# A nanobody against the helical face of lysozyme

An arginine stands in the middle of this site on lysozyme, offering a binder both a positive charge and a long stem to lie against. To one side are small, mostly nonpolar residues; to the other, a methionine and further arginines.

Target sequence: MQLSAAGLDLIRRSEGFRGQVYIDVAGFRTIGYGHRVTSNETFSEGIDEAHAEVLLAGDVRRAEQMVGRLVQVKLTQGQFDALVDFCFNLGAGRLAASTLLRELNAGQYDAAGEQLLYWVYAGGEVNAGLRARRAAEFELWTRGEGKAGAAAA

Starting nanobody: QVQLVESGGGLVQAGGSLRLSCTASGYSISGFIMAWYRQAPGKERELVAAILDNGIAVYADSVKGRFTISRDNTKNTVSLQMDSLKPEDTAVYYCNALYFSPSSPSPENFWGQGTQVTVSS

Numbering runs sequentially along each chain, without an antibody scheme. All structures and binding outcomes here are computed, and none is measured.

That central residue is the target's Arg61, and it begins in a salt bridge with the binder's Asp53. The nanobody's CDR1 and CDR2 cover target Ala50, Val54 and Ala57, while CDR3 reaches toward Arg69. Each trial mutates the current lead, initially the starting design, and is compared with it.

## CDR2 and CDR3 along the helical face

Trial 1. Would the Y59E, F100S, S103Y variant bind less well than the current lead?

Prediction: yes, less well. In CDR3, Phe100 lies across target Gly58, Arg61, Arg62 and Gln65; serine packs only against Arg61, with a backbone hydrogen bond to Gln65. Tyr103 finds no steady partner, Glu59 remains marginal, and binder Ser104 loses its backbone bond to target Arg69. Losing the ring is a plausible cause, though it is not isolated.

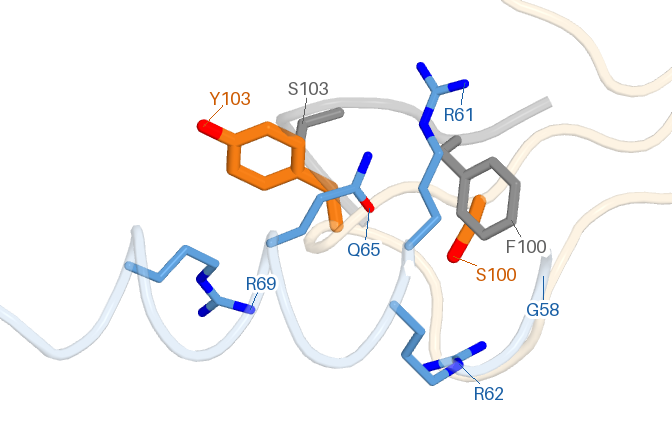
F100S and S103Y near target Gly58, Arg61, Arg62, Gln65 and Arg69, with old side chains gray, new ones orange and target residues blue. The close-ups each come from a single predicted structure, whose polar contacts are dashed; the text counts only contacts that most of the models share.

Trial 2. Is the L52Y version a better binder?

Prediction: no, a far poorer one. Leu52 in CDR2 rests on target Val54, and with tyrosine no reliable binding position emerges. A long, rigid ring with a polar tip may not fit this close nonpolar contact.

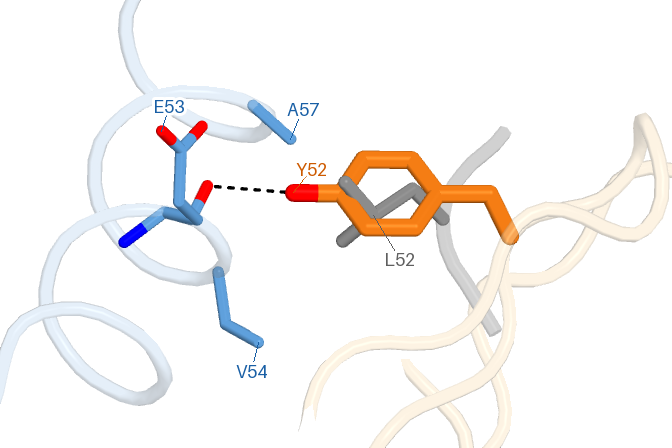
L52Y beside target Glu53, Val54 and Ala57.

Trial 3. Is the L52Y, V58E, L98F variant going to bind worse?

Prediction: yes, much worse, with no dependable docking. Val58 in CDR2 normally sits against target Ala50, while Leu98 in CDR3 only grazes target Gly58. Since L52Y does comparable damage alone, we learn little about the other mutations.

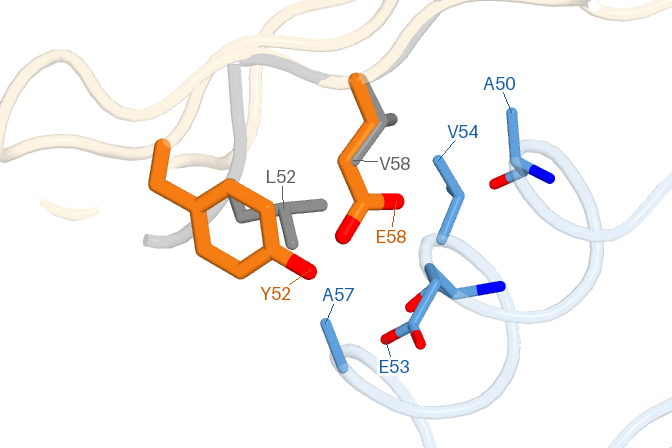
L52Y and V58E, laid onto the earlier design's pose, near target Ala50, Glu53, Val54 and Ala57.

## The Met66 and Val54 patches

Trial 4. Does P105L hurt or help binding?

Prediction: it helps, and this becomes the current lead. Like proline, leucine at this CDR3 position contacts target Met66 and Arg69, and it adds Gln65. Backbone hydrogen bonds from position 105 to target Arg62 and from Ser104 to target Arg69 disappear. In this design, broader packing seems to outweigh them.

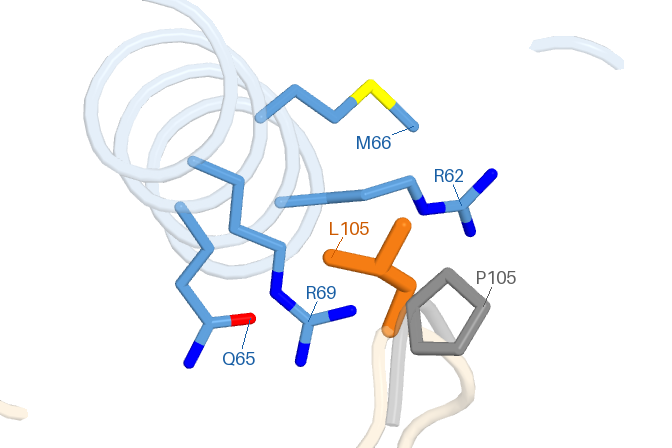
P105L among target Arg62, Gln65, Met66 and Arg69.

Trial 5. Might G31S, P102L and L105I together be expected to weaken binding?

Prediction: yes, poorer binding is expected. Ile105 regains the backbone bond to target Arg62 but gives up Gln65. Leu102 keeps proline's backbone bond to target Arg69, and CDR1 position 31 still just brushes target Arg61. Isoleucine's branching or a loop loosened by losing proline could be responsible.

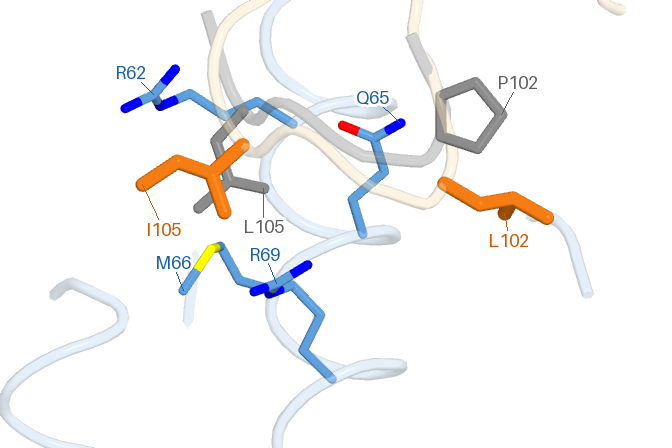
L105I and P102L near target Arg62, Gln65, Met66 and Arg69.

Trial 6. With Leu105 in place, does L52Y strengthen or weaken the complex?

Prediction: it weakens it greatly. Leucine's contact with target Val54 again gives way to an uncertain placement of the whole binder. The CDR3 change apparently cannot compensate.

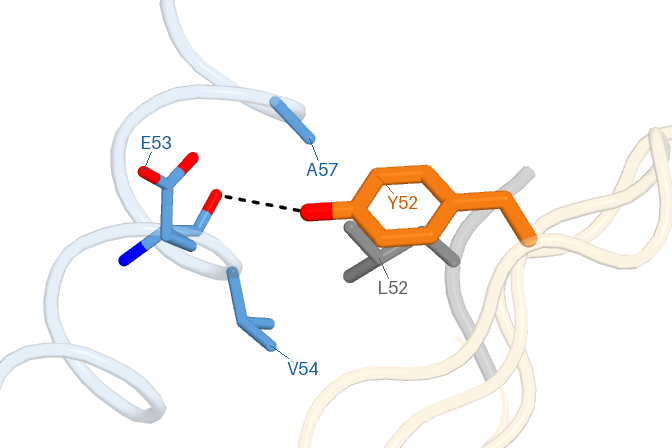
L52Y in the Leu105 design, beside target Glu53, Val54 and Ala57.

## From Ala50 to Arg61

Trial 7. Would the I33L, D53Y, L105M variant bind less well?

Prediction: no, it would bind better, and all three mutations enter the current lead. Position 33 in CDR1 shifts from target Ala57 to Val54. Tyr53 in CDR2 surrenders the salt bridge but lies against both Ala57 and Arg61 of the target, a setting that suits an aromatic ring. Met105 keeps target Met66 and Arg69, trading Gln65 for the backbone bond to Arg62. No single mutation can take the credit.

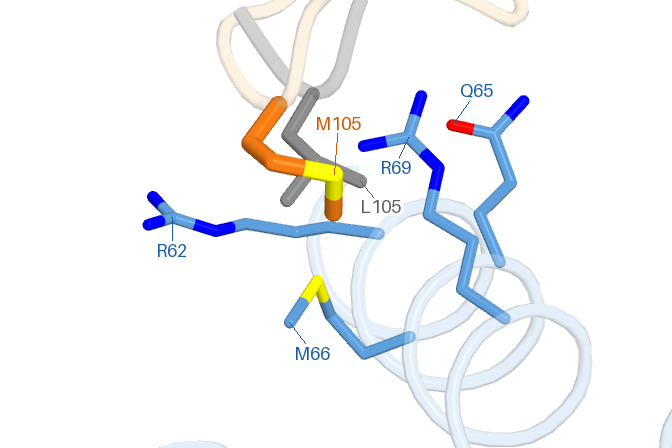
L105M among target Arg62, Gln65, Met66 and Arg69.

Trial 8. Do L33V, A50L and V58M make a better binder?

Prediction: no, a much poorer one, without a convincing bound arrangement. In the current lead, Leu33 packs against target Val54, the binder's own Ala50 skims that residue, and Val58 meets the target's Ala50. Shortening one side chain while enlarging two may spoil a close fit.

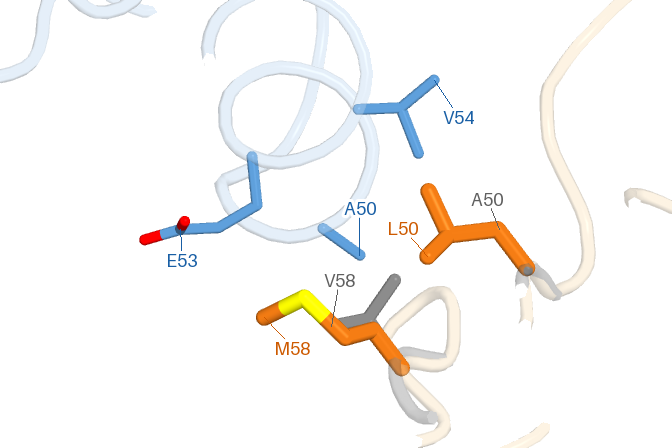
V58M and A50L, laid onto the earlier design's pose, near target Ala50, Glu53 and Val54.

Trial 9. Is the V58N variant going to bind worse?

Prediction: yes, far worse, and the binder has no clear placement. Asparagine is close to valine in size, but its amide needs hydrogen-bond partners that the methyl group of target Ala50 cannot supply. This suggests that the contact needs to be nonpolar.

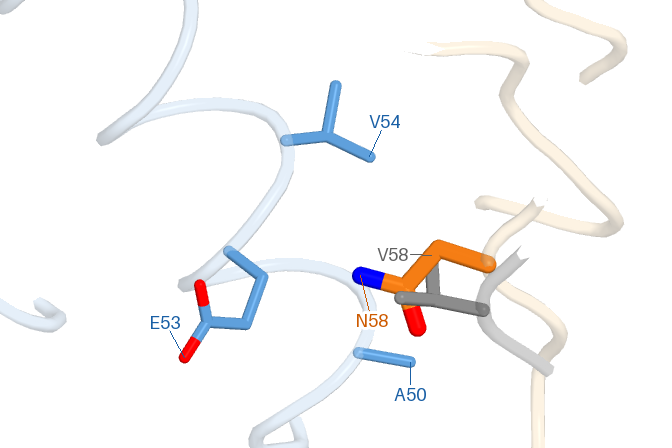
V58N near target Ala50, Glu53 and Val54.

Trial 10. Does L33F hurt or help?

Prediction: it hurts badly. Phenylalanine leaves target Val54 for Ala57, Gly58 and Arg61, and binder Leu52 gains contact with Ala57. Touching more is evidently not enough; the ring may disturb the fit around Val54.

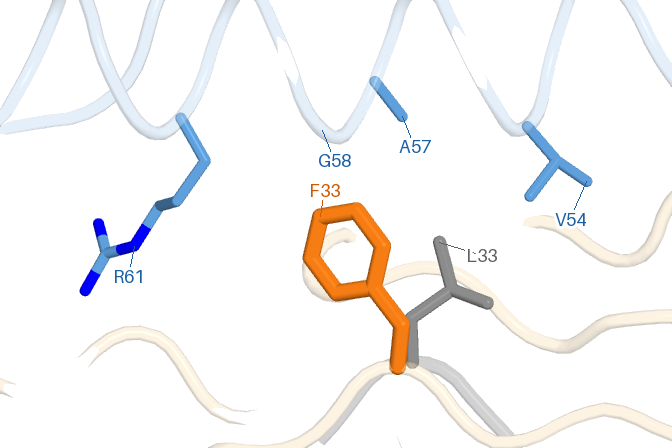
L33F beside target Val54, Ala57, Gly58 and Arg61.

## CDR2 and its neighbors

Trial 11. Might Y59R be expected to bind more poorly?

Prediction: no, binding should be similar, and Tyr59 stays. Either side chain merely grazes target Ala50, which probably explains the tolerance. Binder Met105 picks up target Gln65 without evident benefit.

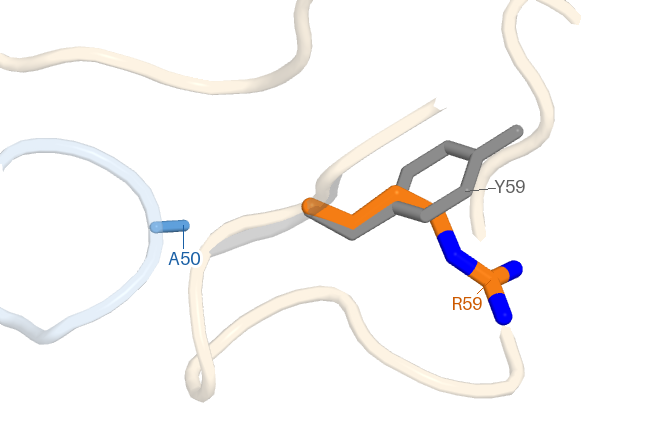
Y59R near target Ala50.

Trial 12. Does Y53H strengthen or weaken the complex?

Prediction: it weakens it sharply. Histidine touches the same target residues as tyrosine, Ala57 and Arg61, so the contacts alone do not explain this. Its smaller, more polar ring may cover them less well.

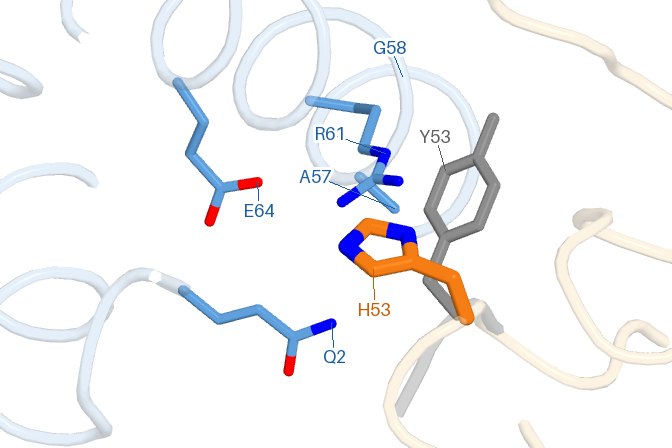
Y53H with target Gln2, Ala57, Gly58, Arg61 and Glu64.

Trial 13. Would the G31A, L52F, Y53R variant bind less well?

Prediction: yes, less well. Arg53 replaces tyrosine's packing with a positive charge near target Arg61, where repulsion is likely. Phe52 moves off target Val54 onto Glu53 and Ala57, and Ala31 has no lasting contact. Either CDR2 mutation could account for the decline.

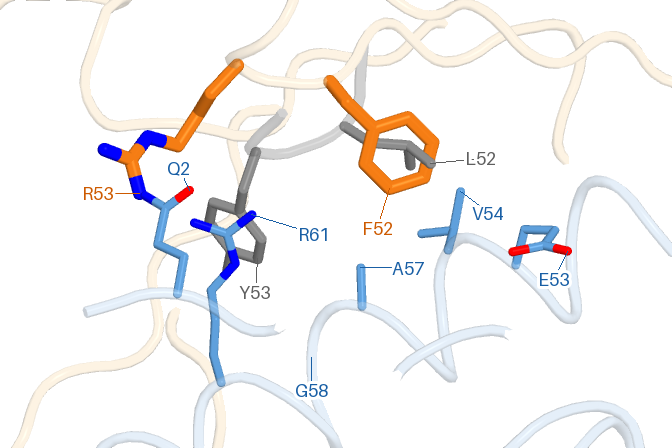
Y53R and L52F near target Gln2, Glu53, Val54, Ala57, Gly58 and Arg61.

## CDR3 at Arg69, CDR2 at Ala57

Trial 14. Is the M105P version a better binder?

Prediction: no, they are on par, and Met105 stays. Proline retains target Arg69 but loses Met66 and the backbone bond to Arg62. Those contacts seem dispensable here, which suggests that trial 7's gain owes more to positions 33 and 53.

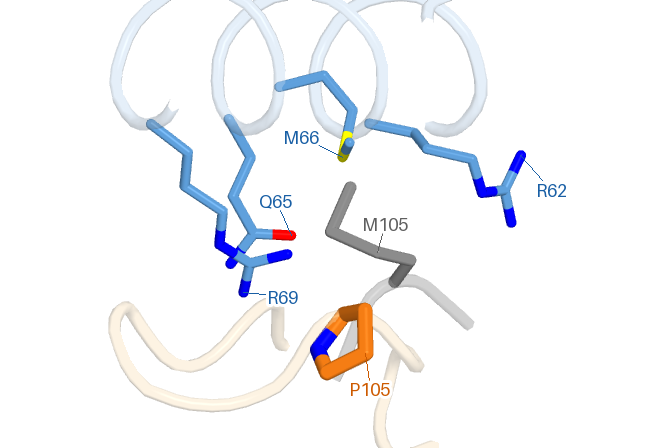
M105P among target Arg62, Gln65, Met66 and Arg69.

Trial 15. Is the S103R, M105G, N109S variant going to bind worse?

Prediction: yes, worse. Gly105 only brushes target Arg62, Gln65 and Arg69, with none of methionine's packing. Position 103 remains at the fringe of target Arg69, now positively charged, and position 109 has no steady contact before or after. Lost packing or a floppier loop may contribute.

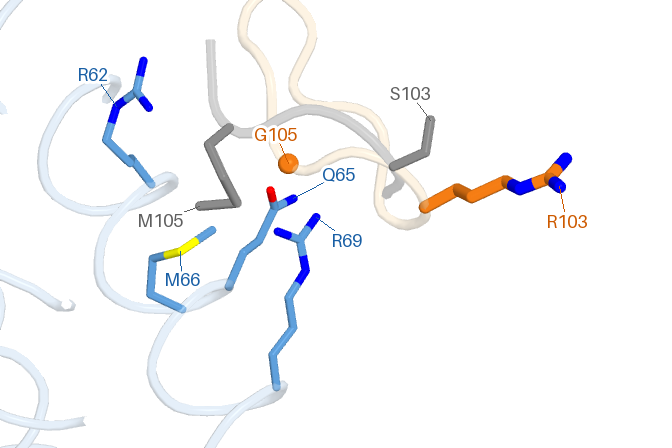
M105G and S103R near target Arg62, Gln65, Met66 and Arg69.

Trial 16. Do L52F, Y53L and Y59F hurt or help?

Prediction: they hurt severely. Phe52 leaves target Val54 for Ala57, while Leu53 loses Ala57 and hardly reaches Arg61. Phe59, like tyrosine, stays at the edge of target Ala50. Every new side chain is hydrophobic, so shape and reach appear to matter too.

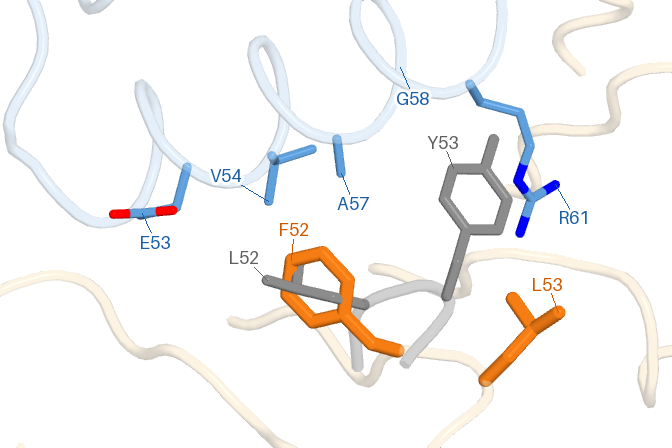
L52F and Y53L near target Glu53, Val54, Ala57, Gly58 and Arg61.

Trial 17. Might L52Y, S101P and M105P be expected to give poorer binding?

Prediction: yes, far poorer, with no trustworthy model of the complex. M105P is neutral alone, and Ser101 only skirts target Gln65 and Arg69. Replacing Leu52 against target Val54 is the likeliest cause, given the earlier tyrosine trials.

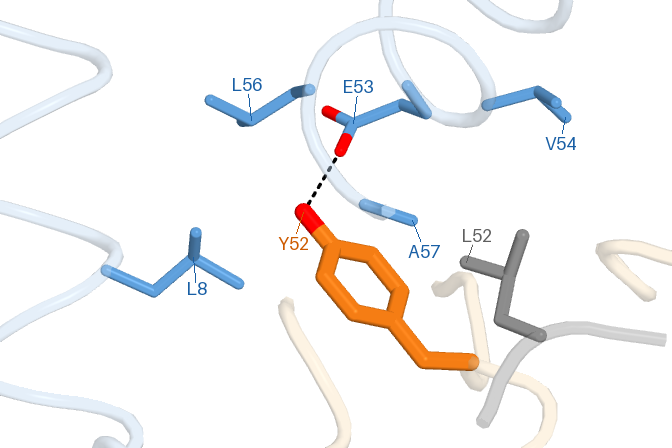
L52Y with target Leu8, Glu53, Val54, Leu56 and Ala57.

Trial 18. Does S101I strengthen or weaken the complex?

Prediction: it does neither, and Ser101 stays. Serine's faint contact with target Gln65 and Arg69 disappears, and isoleucine finds no steady replacement. This CDR3 side chain probably contributes little.

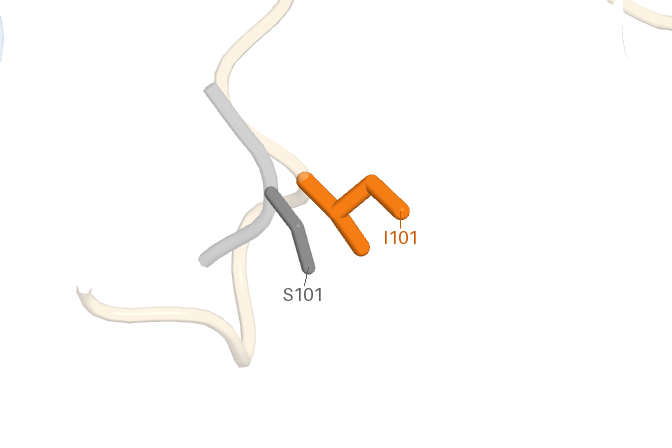
S101I, with no target residue close enough to be drawn.

## The whole interface

The best design comes from trial 7 and differs from the start by I33L, D53Y and P105M. It is predicted to bind far better, through a confidently modelled interface.

Final sequence: QVQLVESGGGLVQAGGSLRLSCTASGYSISGFLMAWYRQAPGKERELVAAILYNGIAVYADSVKGRFTISRDNTKNTVSLQMDSLKPEDTAVYYCNALYFSPSSMSPENFWGQGTQVTVSS

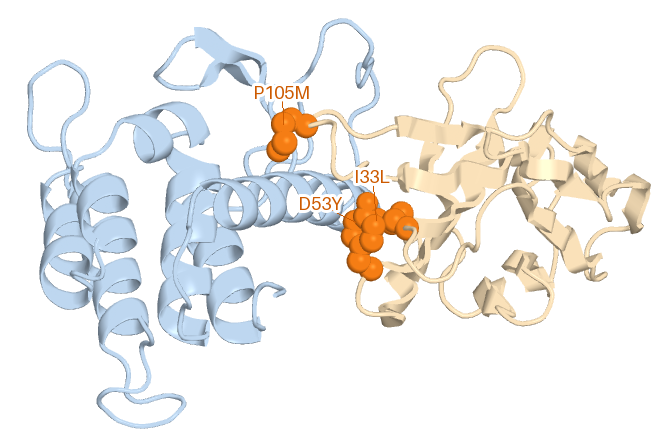
The final complex, with the target pale blue, the binder pale orange and side chains that differ from the start as orange spheres.

What does this target want? Over its Ala50 and Val54, the predictions favor closely fitted aliphatic side chains: the binder's Leu33, Leu52 and Val58. Over its Ala57 and Arg61, they favor tyrosine at binder position 53. Phe100 spans target Gly58 through Gln65, although its contribution is never tested alone. Position 105 appears to need some nonpolar bulk against target Arg69, with methionine and proline comparable in the final design.

The framework contributes too, though no trial changes it. Binder Leu47 lies against target Ala50, His51 and Val54, Glu44 hydrogen-bonds to target Ser44 and Glu45, and the backbone of Asp61 bonds to target Asp48.

The predictions argue against aromatic rings at binder positions 33 and 52, a polar residue at 58, and histidine at 53. Arginine or leucine at 53 and glycine at 105 are also suspect, but appear only in combinations. Positions 59 and 101 tolerate the single mutations tried, with no predicted gain.